# Fitting a nanobody to a DUF3368 protein

This site on a DUF3368 domain-containing protein from Methanomicrobiales mixes hydrophobic helix faces with charged side chains and loop backbone. A binder has to cover the greasy surface while giving buried polar groups partners to replace water.

Target sequence: MQIVDLEPGQVSEIYKLHREHRGLSYRDLSAFVLARDTQAVLVTGDGHLRMMAGKNGVTCHGTLWVLDALVDAGILTGPHAADALRTMQANNRWLPKTECEARIRTWKP

Starting nanobody: DVQLVESGGGLVQPGGSLRLSCAASESIIRYYVMAWYRQGPGEQRELVAVIIGEDNAFYADSVKGRFTISRDNAKNMVYLLMSNLRPEDTAVYYCNRFKGEPWGQGTQVTVSS

Folding the sequences together gives this model.
Amino acid sequence: MQIVDLEPGQVSEIYKLHREHRGLSYRDLSAFVLARDTQAVLVTGDGHLRMMAGKNGVTCHGTLWVLDALVDAGILTGPHAADALRTMQANNRWLPKTECEARIRTWKP
Amino acid sequence: DVQLVESGGGLVQPGGSLRLSCAASESIIRYYVMAWYRQGPGEQRELVAVIIGEDNAFYADSVKGRFTISRDNAKNMVYLLMSNLRPEDTAVYYCNRFKGEPWGQGTQVTVSS
């Protein structure tokens, strides 16, 4: 376990959290604790980590939020974002199917 | 606190190549969407490239086809490979979490004949 830039109290909490969330690594939990305590936005495709972050009030965004932001900023066109999302769906079963299809309809009518 | 250190900048001739590196603390990089930004003289900082997960990369139109963002989660590194450099690519380049703060010192890239 690598605990970089963490305080002793944070380290203690990570060990406690690991007992309660055995499906998450110490590295997962370190990222969570840092995001919470620095008010950073955690961005992950891991459903277990996202659920824990939400339960503890940590701001967590999925892949769709990032794609929305890229389209809004003009970095991606709608059609390019739709194509990218379809590729990500093929490689990543965690993506919410209904929300993805809604975006694709909007971006590539 | 997330610590990101950019390096690899320098002076190159037009058409040249550079690889920028971004060293991050080991505990965080794979949990964030990582990005490269740049700020030219007198300009606003602009997004250049974004990488989501292992290999989903997106680029500003001005650099598409010439720049490649990548990451090595085992080494906690993010890279920007810049090819066919042009004078307008001259800028300080910054690595950060997508829409993150604070900003590091950056690394200067100067493309001059």

Every structure and binding outcome here is computed from a predicted interface rather than measured. Numbering runs sequentially along each chain, without an antibody scheme. Each design is built on, and compared with, the best so far: the working design.

## CDR1 and the helical face

The predicted effect of p.Ile28Val with p.Tyr31His on binding is favorable, and both enter the working design. Val28 gives up isoleucine's contact with target Leu34. His31 keeps tyrosine's hydrogen bond to target Asp28 and contact with Leu49, loses Arg27 and Ala31, and bonds through its backbone to Thr44 instead of Val43. The smaller ring may suit this partly polar spot, though neither substitution is isolated.

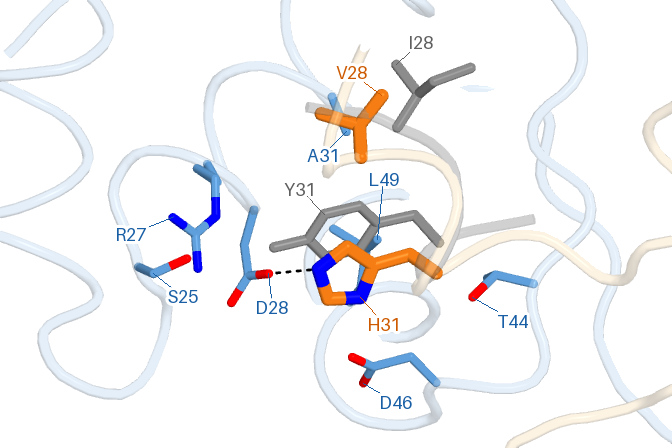
Binder p.Tyr31His and p.Ile28Val are shown with target Asp28, Thr44 and Leu49, with old side chains gray, new ones orange and target residues blue. These views use one predicted model apiece and draw its polar contacts as dashes; the description keeps to bonds found in a majority of the models.

Next is p.Ser27Tyr with p.Phe98Met. Predicted call: greatly reduces binding. Tyr27 loses serine's contact with target Arg27. In CDR3, Phe98 spans target Trp65, Val66, Ala69 and Leu70, whereas methionine reaches only Val66, suggesting that a flexible chain covers this patch poorly.

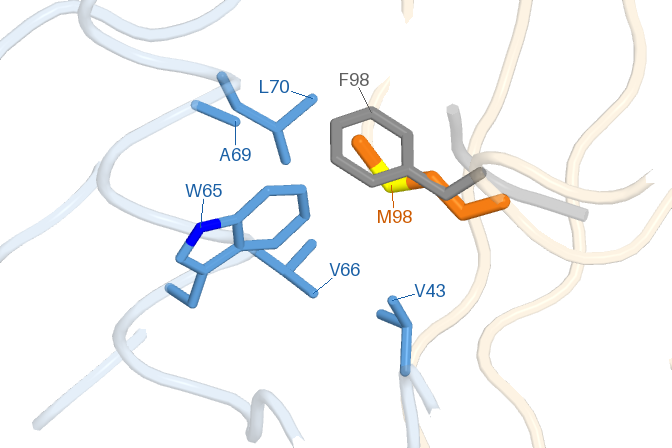
Binder p.Phe98Met is shown with target Trp65, Val66, Ala69 and Leu70.

Here's the takeaway for p.His31Tyr with p.Asn56Thr: predicted binding deteriorates. Tyr31 regains target Arg27 and Ala31, binder Tyr32 picks up target Ala35, and CDR2 position 56 still meets target Met88. The added contacts do not explain the decline, though losing the bond to target Thr44 might.

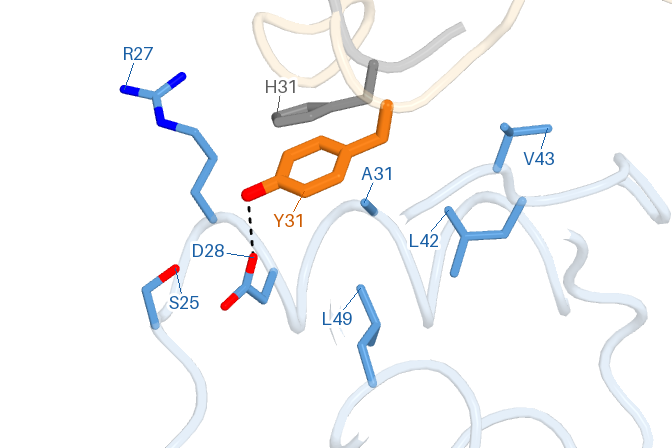
Binder p.His31Tyr appears with target Arg27, Asp28 and Ala31.

As for p.Asn56Phe with p.Phe98Val, the nanobody is expected to bind far worse, and no reliable complex emerges. Valine is probably too short to cover the patch around target Trp65, while phenylalanine may crowd target Met88.

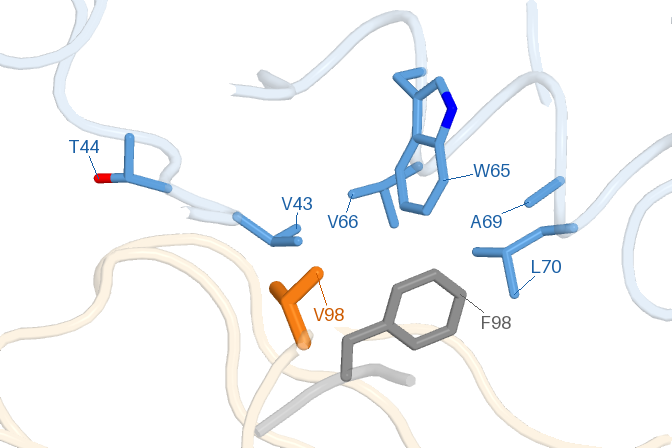
Binder p.Phe98Val is laid onto the earlier pose beside target Trp65, Val66 and Leu70.

Calculations indicate that p.Ser27Gly with p.Asn56Gly disfavors complex formation. Gly27 leaves target Arg27 and only grazes Met1, while Gly56 hardly reaches target Met88. Binder Arg30 no longer sits near the like-charged target Arg27, but lost packing and floppier loops may outweigh that relief.

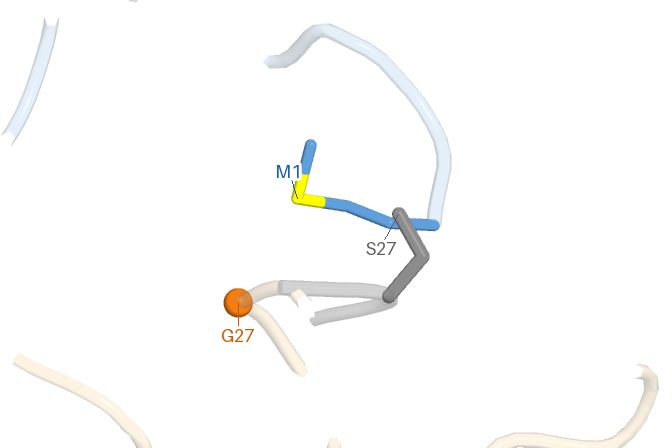
Binder p.Ser27Gly appears near target Met1, with the old binder laid onto the new pose.

## CDR2 and its neighboring loops

The computed effect of p.Tyr32Trp, p.Phe58Tyr and p.Lys99Met is strongly detrimental, leaving the binder's placement uncertain. In the working design, Tyr32 rests on target Leu42, Lys99 on target Trp65, and Phe58 among target Leu67, Leu70, Leu76, Ala84 and Met88. An added hydroxyl could be costly in that nonpolar pocket, but any of the substitutions may contribute.

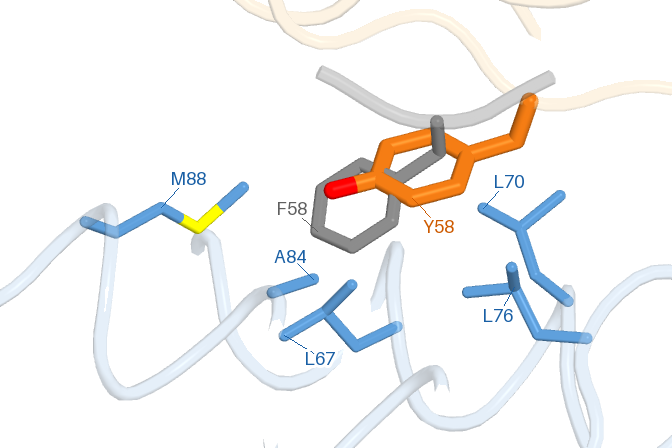
Binder p.Phe58Tyr is shown with target Leu67, Leu70, Leu76, Ala84 and Met88.

Next is p.His31Tyr with p.Asn56Ile. Predicted call: sharply reduces binding. Tyr31 keeps the hydrogen bond to target Asp28 but loses Leu49 and Thr44. Ile56 still touches target Met88, and binder Glu26 gains target Asp5. Histidine again looks the better fit, although isoleucine may share the blame.

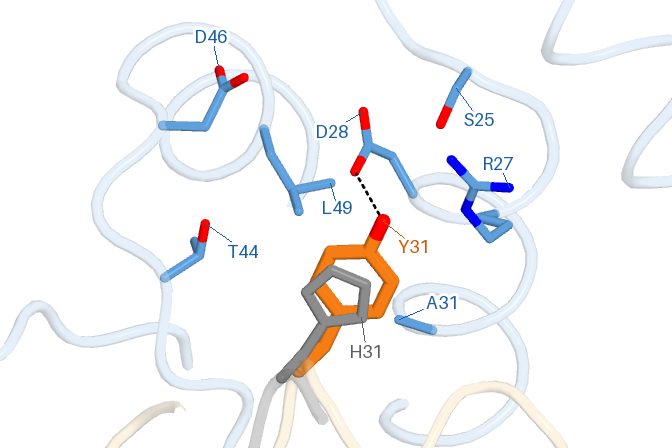
Binder p.His31Tyr appears with target Asp28, Thr44 and Leu49.

The takeaway for p.Ser27Tyr with p.Ile52Val: modelled binding deteriorates badly. The binder shifts, and Tyr27 merely brushes target Arg27 and Leu34. Ile52 lies against target Val66 and Met88, whereas valine only skims Thr63 and Val66, suggesting that this position needs reach.

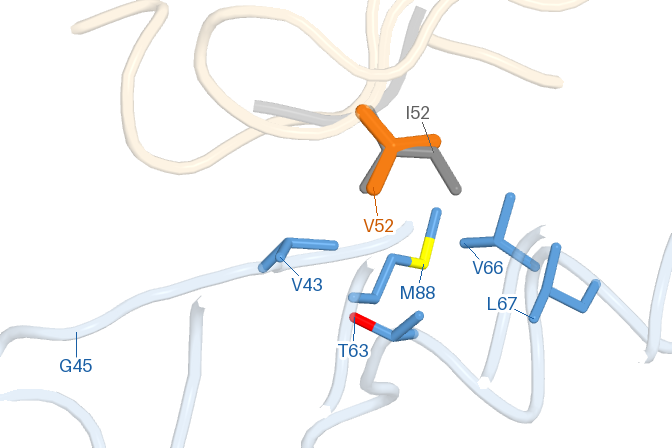
Binder p.Ile52Val is shown with target Thr63, Val66 and Met88.

As for p.His31Tyr with p.Phe98Leu, the nanobody ends up binding far worse in the prediction. Without a dependable pose, the new contacts are unknown. Leucine preserves hydrophobicity but may lack the flat surface that Phe98 offers the helix around target Val66.

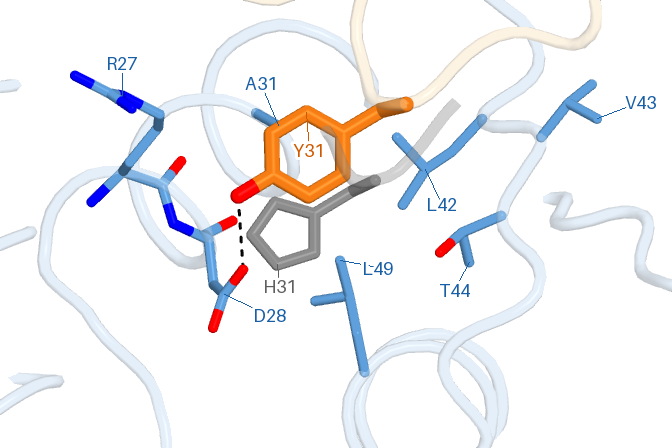
Binder p.His31Tyr appears with target Asp28, Val43 and Thr44.

Calculations indicate that p.Phe58Tyr with p.Lys99Leu strongly disfavors complex formation, with no settled arrangement. Tyrosine again brings a hydroxyl to a leucine-lined pocket, and branched leucine may not reproduce lysine's fit along target Trp65.

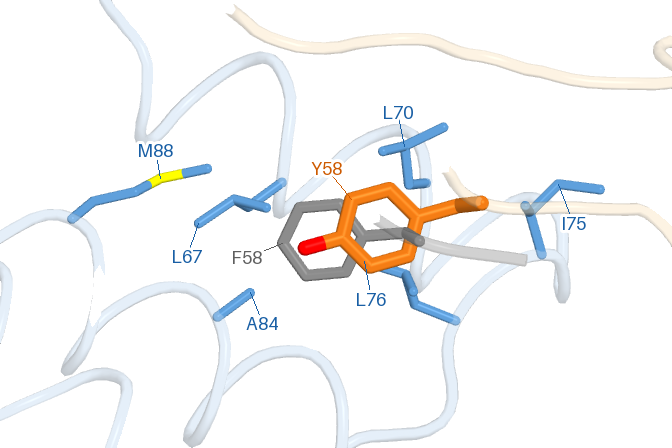
Binder p.Phe58Tyr is shown with target Leu70, Ile75 and Leu76.

The predicted effect of p.Tyr32Leu with p.Phe58Arg is severely detrimental, and the binder cannot be placed reliably. The ring against target Leu42 is gone, and arginine would put a long, charged side chain into the nonpolar pocket beside target Leu70.

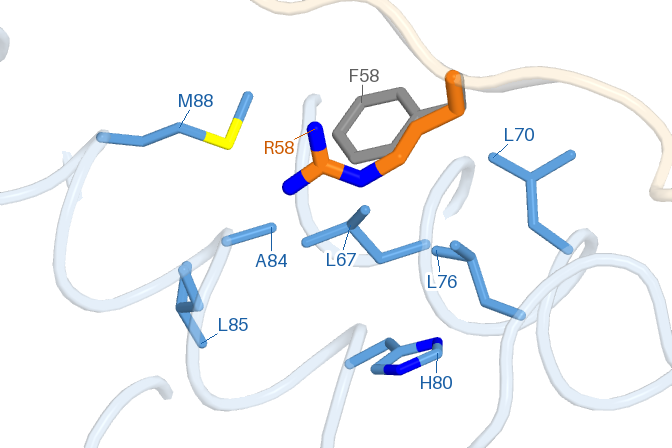
Binder p.Phe58Arg is laid onto the earlier pose among target Leu70, His80 and Met88.

Consider p.Val28Asp with p.Phe58Trp. Predicted call: greatly reduces binding, with no trustworthy pose. Val28 has no stable target contact to lose, so tryptophan overfilling the pocket at target Ala84 is plausible. Aspartate could also disturb CDR1.

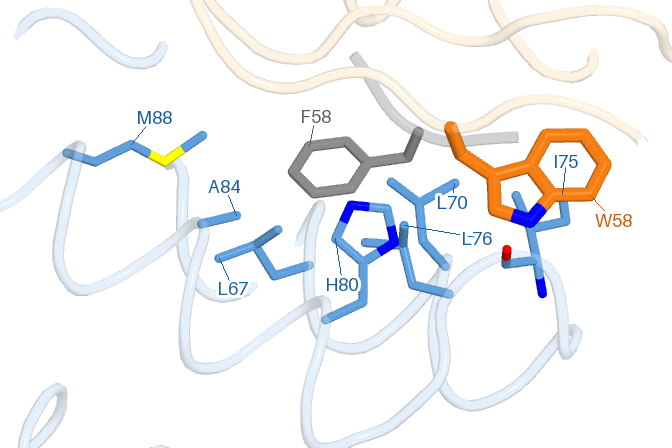
Binder p.Phe58Trp appears with target Leu76, Ala84 and Met88.

## The central loop and the flanking surface

Here's the takeaway for p.Val33Trp with p.Phe98Met: predicted binding falls steeply, and the geometry is unresolved. Binder Val33 pairs its backbone with target Val43 and nestles against Thr44 and Val66. Tryptophan may prevent that close approach, compounding the loss of the CDR3 ring.

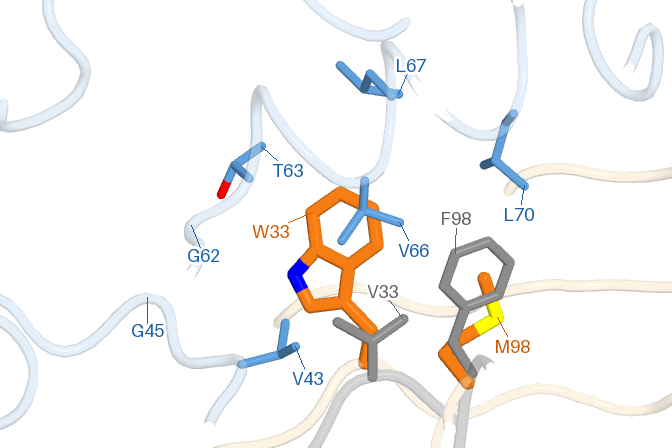
Binder p.Val33Trp and p.Phe98Met are shown with target Val43, Val66 and Leu70.

As for p.Phe58Tyr, p.Tyr59Asp and p.Phe98Tyr, the nanobody is expected to bind far worse and finds no convincing orientation. Binder Tyr59 only grazes target Ile75, so suspicion falls more on adding hydroxyls to both hydrophobic contacts around target Leu70.

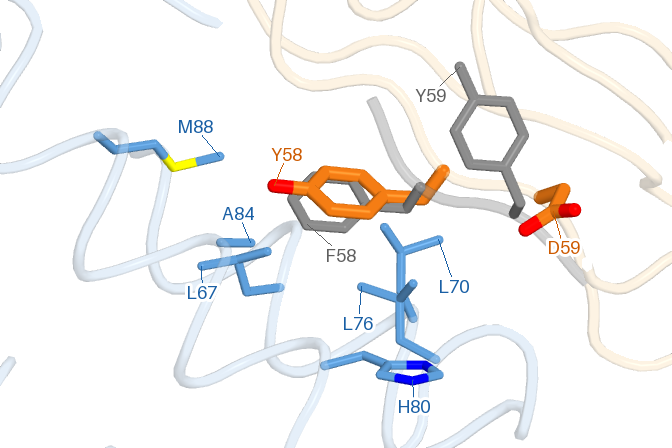
Binder p.Phe58Tyr and p.Tyr59Asp appear with target Leu76, His80 and Met88.

Calculations indicate that p.Tyr32Asn with p.Ile52Val heavily disfavors complex formation. No pose is reliable, but both substitutions remove nonpolar surface, presumably thinning the cover over target Leu42, Val66 and Met88.

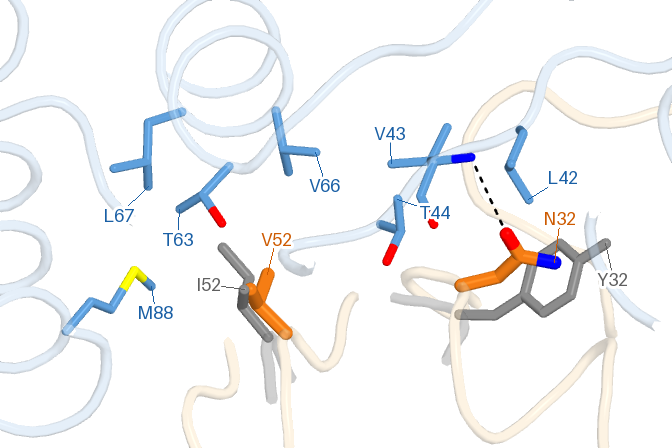
Binder p.Tyr32Asn and p.Ile52Val are shown with target Leu42, Val66 and Met88.

The modelled effect of p.Tyr32Leu with p.Tyr59Val is strongly detrimental, and the new contacts cannot be assigned. Since binder Tyr59 scarcely meets the target, losing the ring over target Leu42 is the likelier cause.

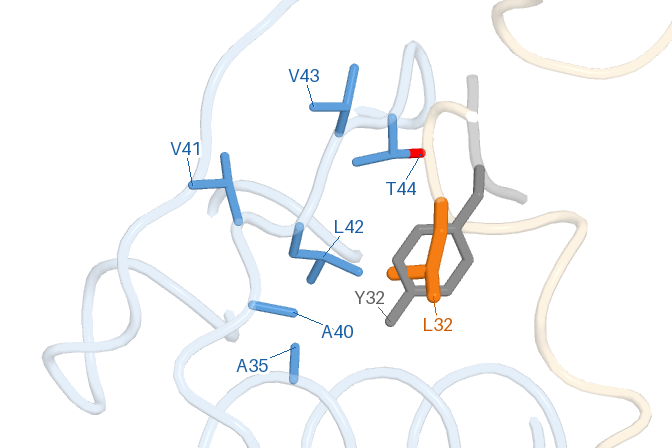
Binder p.Tyr32Leu appears with target Ala35, Leu42 and Val43.

Next is p.Val33Ser with p.Tyr59Phe. Predicted call: sharply reduces binding, without a well-defined complex. Position 59 loses only a peripheral hydroxyl. Serine could still pair its backbone with target Val43, but probably cannot replace valine's hydrophobic packing there.

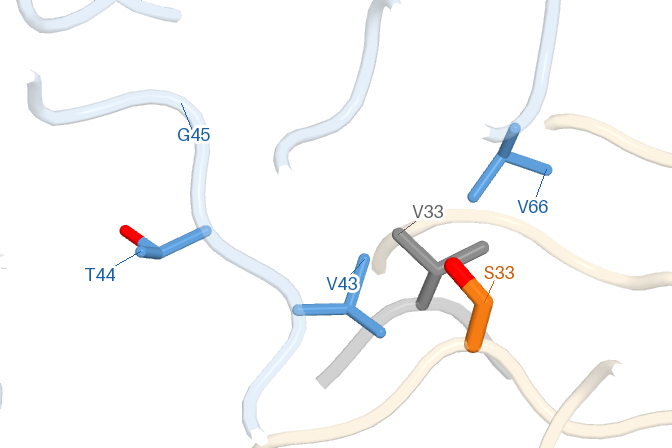
Binder p.Val33Ser is shown with target Val43, Thr44 and Val66.

The takeaway for p.Ile29Ser with p.Tyr59Gly: predicted binding improves, and both join the working design. Position 29 has no lasting target contact before or after, and position 59 trades a faint touch on target Ile75 for equally faint ones on Leu76 and His80.

The binder shifts, however. Its Tyr32 leaves target Leu42 for Thr44 and Gly45 and hydrogen-bonds to Thr63, while its His31 loses target Asp28. The benefit may be indirect, arising from how the loops settle.

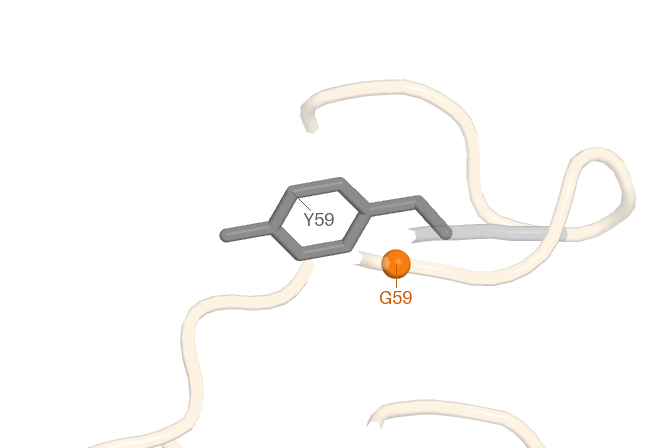
Binder p.Tyr59Gly is shown with no target residue close enough to draw.

As for p.Arg30Glu, p.Ile52Met and p.Phe58Thr, the nanobody is predicted to bind far better, and all are kept. Glu30 replaces a like-charge pairing with a salt bridge to target Arg27, although it lies near the negative Asp28. Met52 keeps target Val66 and Met88 and adds Thr63, consistent with a need for reach.

In the shifted working design, Phe58 contacts only target Ala84 and Met88, so it may have become easier to replace. Threonine hydrogen-bonds to target His80 instead. Binder His31 regains target Asp28, binder Ser25 and Ser27 engage target Asp5 and Leu34 respectively, and binder Tyr32 loses its packing along target Val43 to Gly45. No single substitution can take the credit.

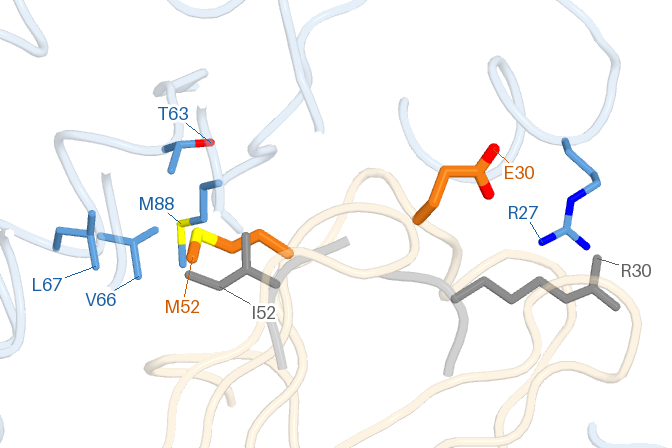
Binder p.Ile52Met and p.Arg30Glu appear with target Arg27, Thr63, Val66 and Met88.

## The whole interface

That design is the best overall, with a confidently modelled interface and far better predicted binding than the start. It carries p.Ile28Val, p.Ile29Ser, p.Arg30Glu, p.Tyr31His, p.Ile52Met, p.Phe58Thr and p.Tyr59Gly.

Final nanobody: DVQLVESGGGLVQPGGSLRLSCAASESVSEHYVMAWYRQGPGEQRELVAVIMGEDNATGADSVKGRFTISRDNAKNMVYLLMSNLRPEDTAVYYCNRFKGEPWGQGTQVTVSS

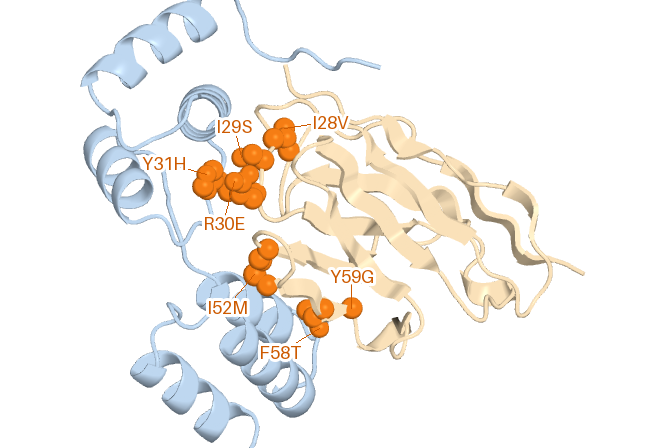
The final complex shows the target in pale blue and the binder in pale orange, with side chains that differ from the start as orange spheres.

The predictions favor a hydrophobic center around target Val66, built from binder Phe98, a compact Val33 and a long nonpolar side chain such as Met52. Binder Tyr32 finishes against target Ala31, Leu34, Ala35 and Leu42, offering both a ring and hydrogen bonds to backbone.

Around that center, they favor matched polar groups on the binder: Glu30 for target Arg27, His31 for target Asp28 and Thr44, and Asn56 for target Asn92. The preference at binder position 58 appears to depend on the pose, with phenylalanine filling the original pocket and threonine meeting target His80 after the shift.

Because substitutions always come in groups, these preferences are inferences. The predictions argue against replacing binder Phe98, Val33 or Tyr32, shortening position 52, restoring tyrosine at 31, or putting anything larger than phenylalanine at 58.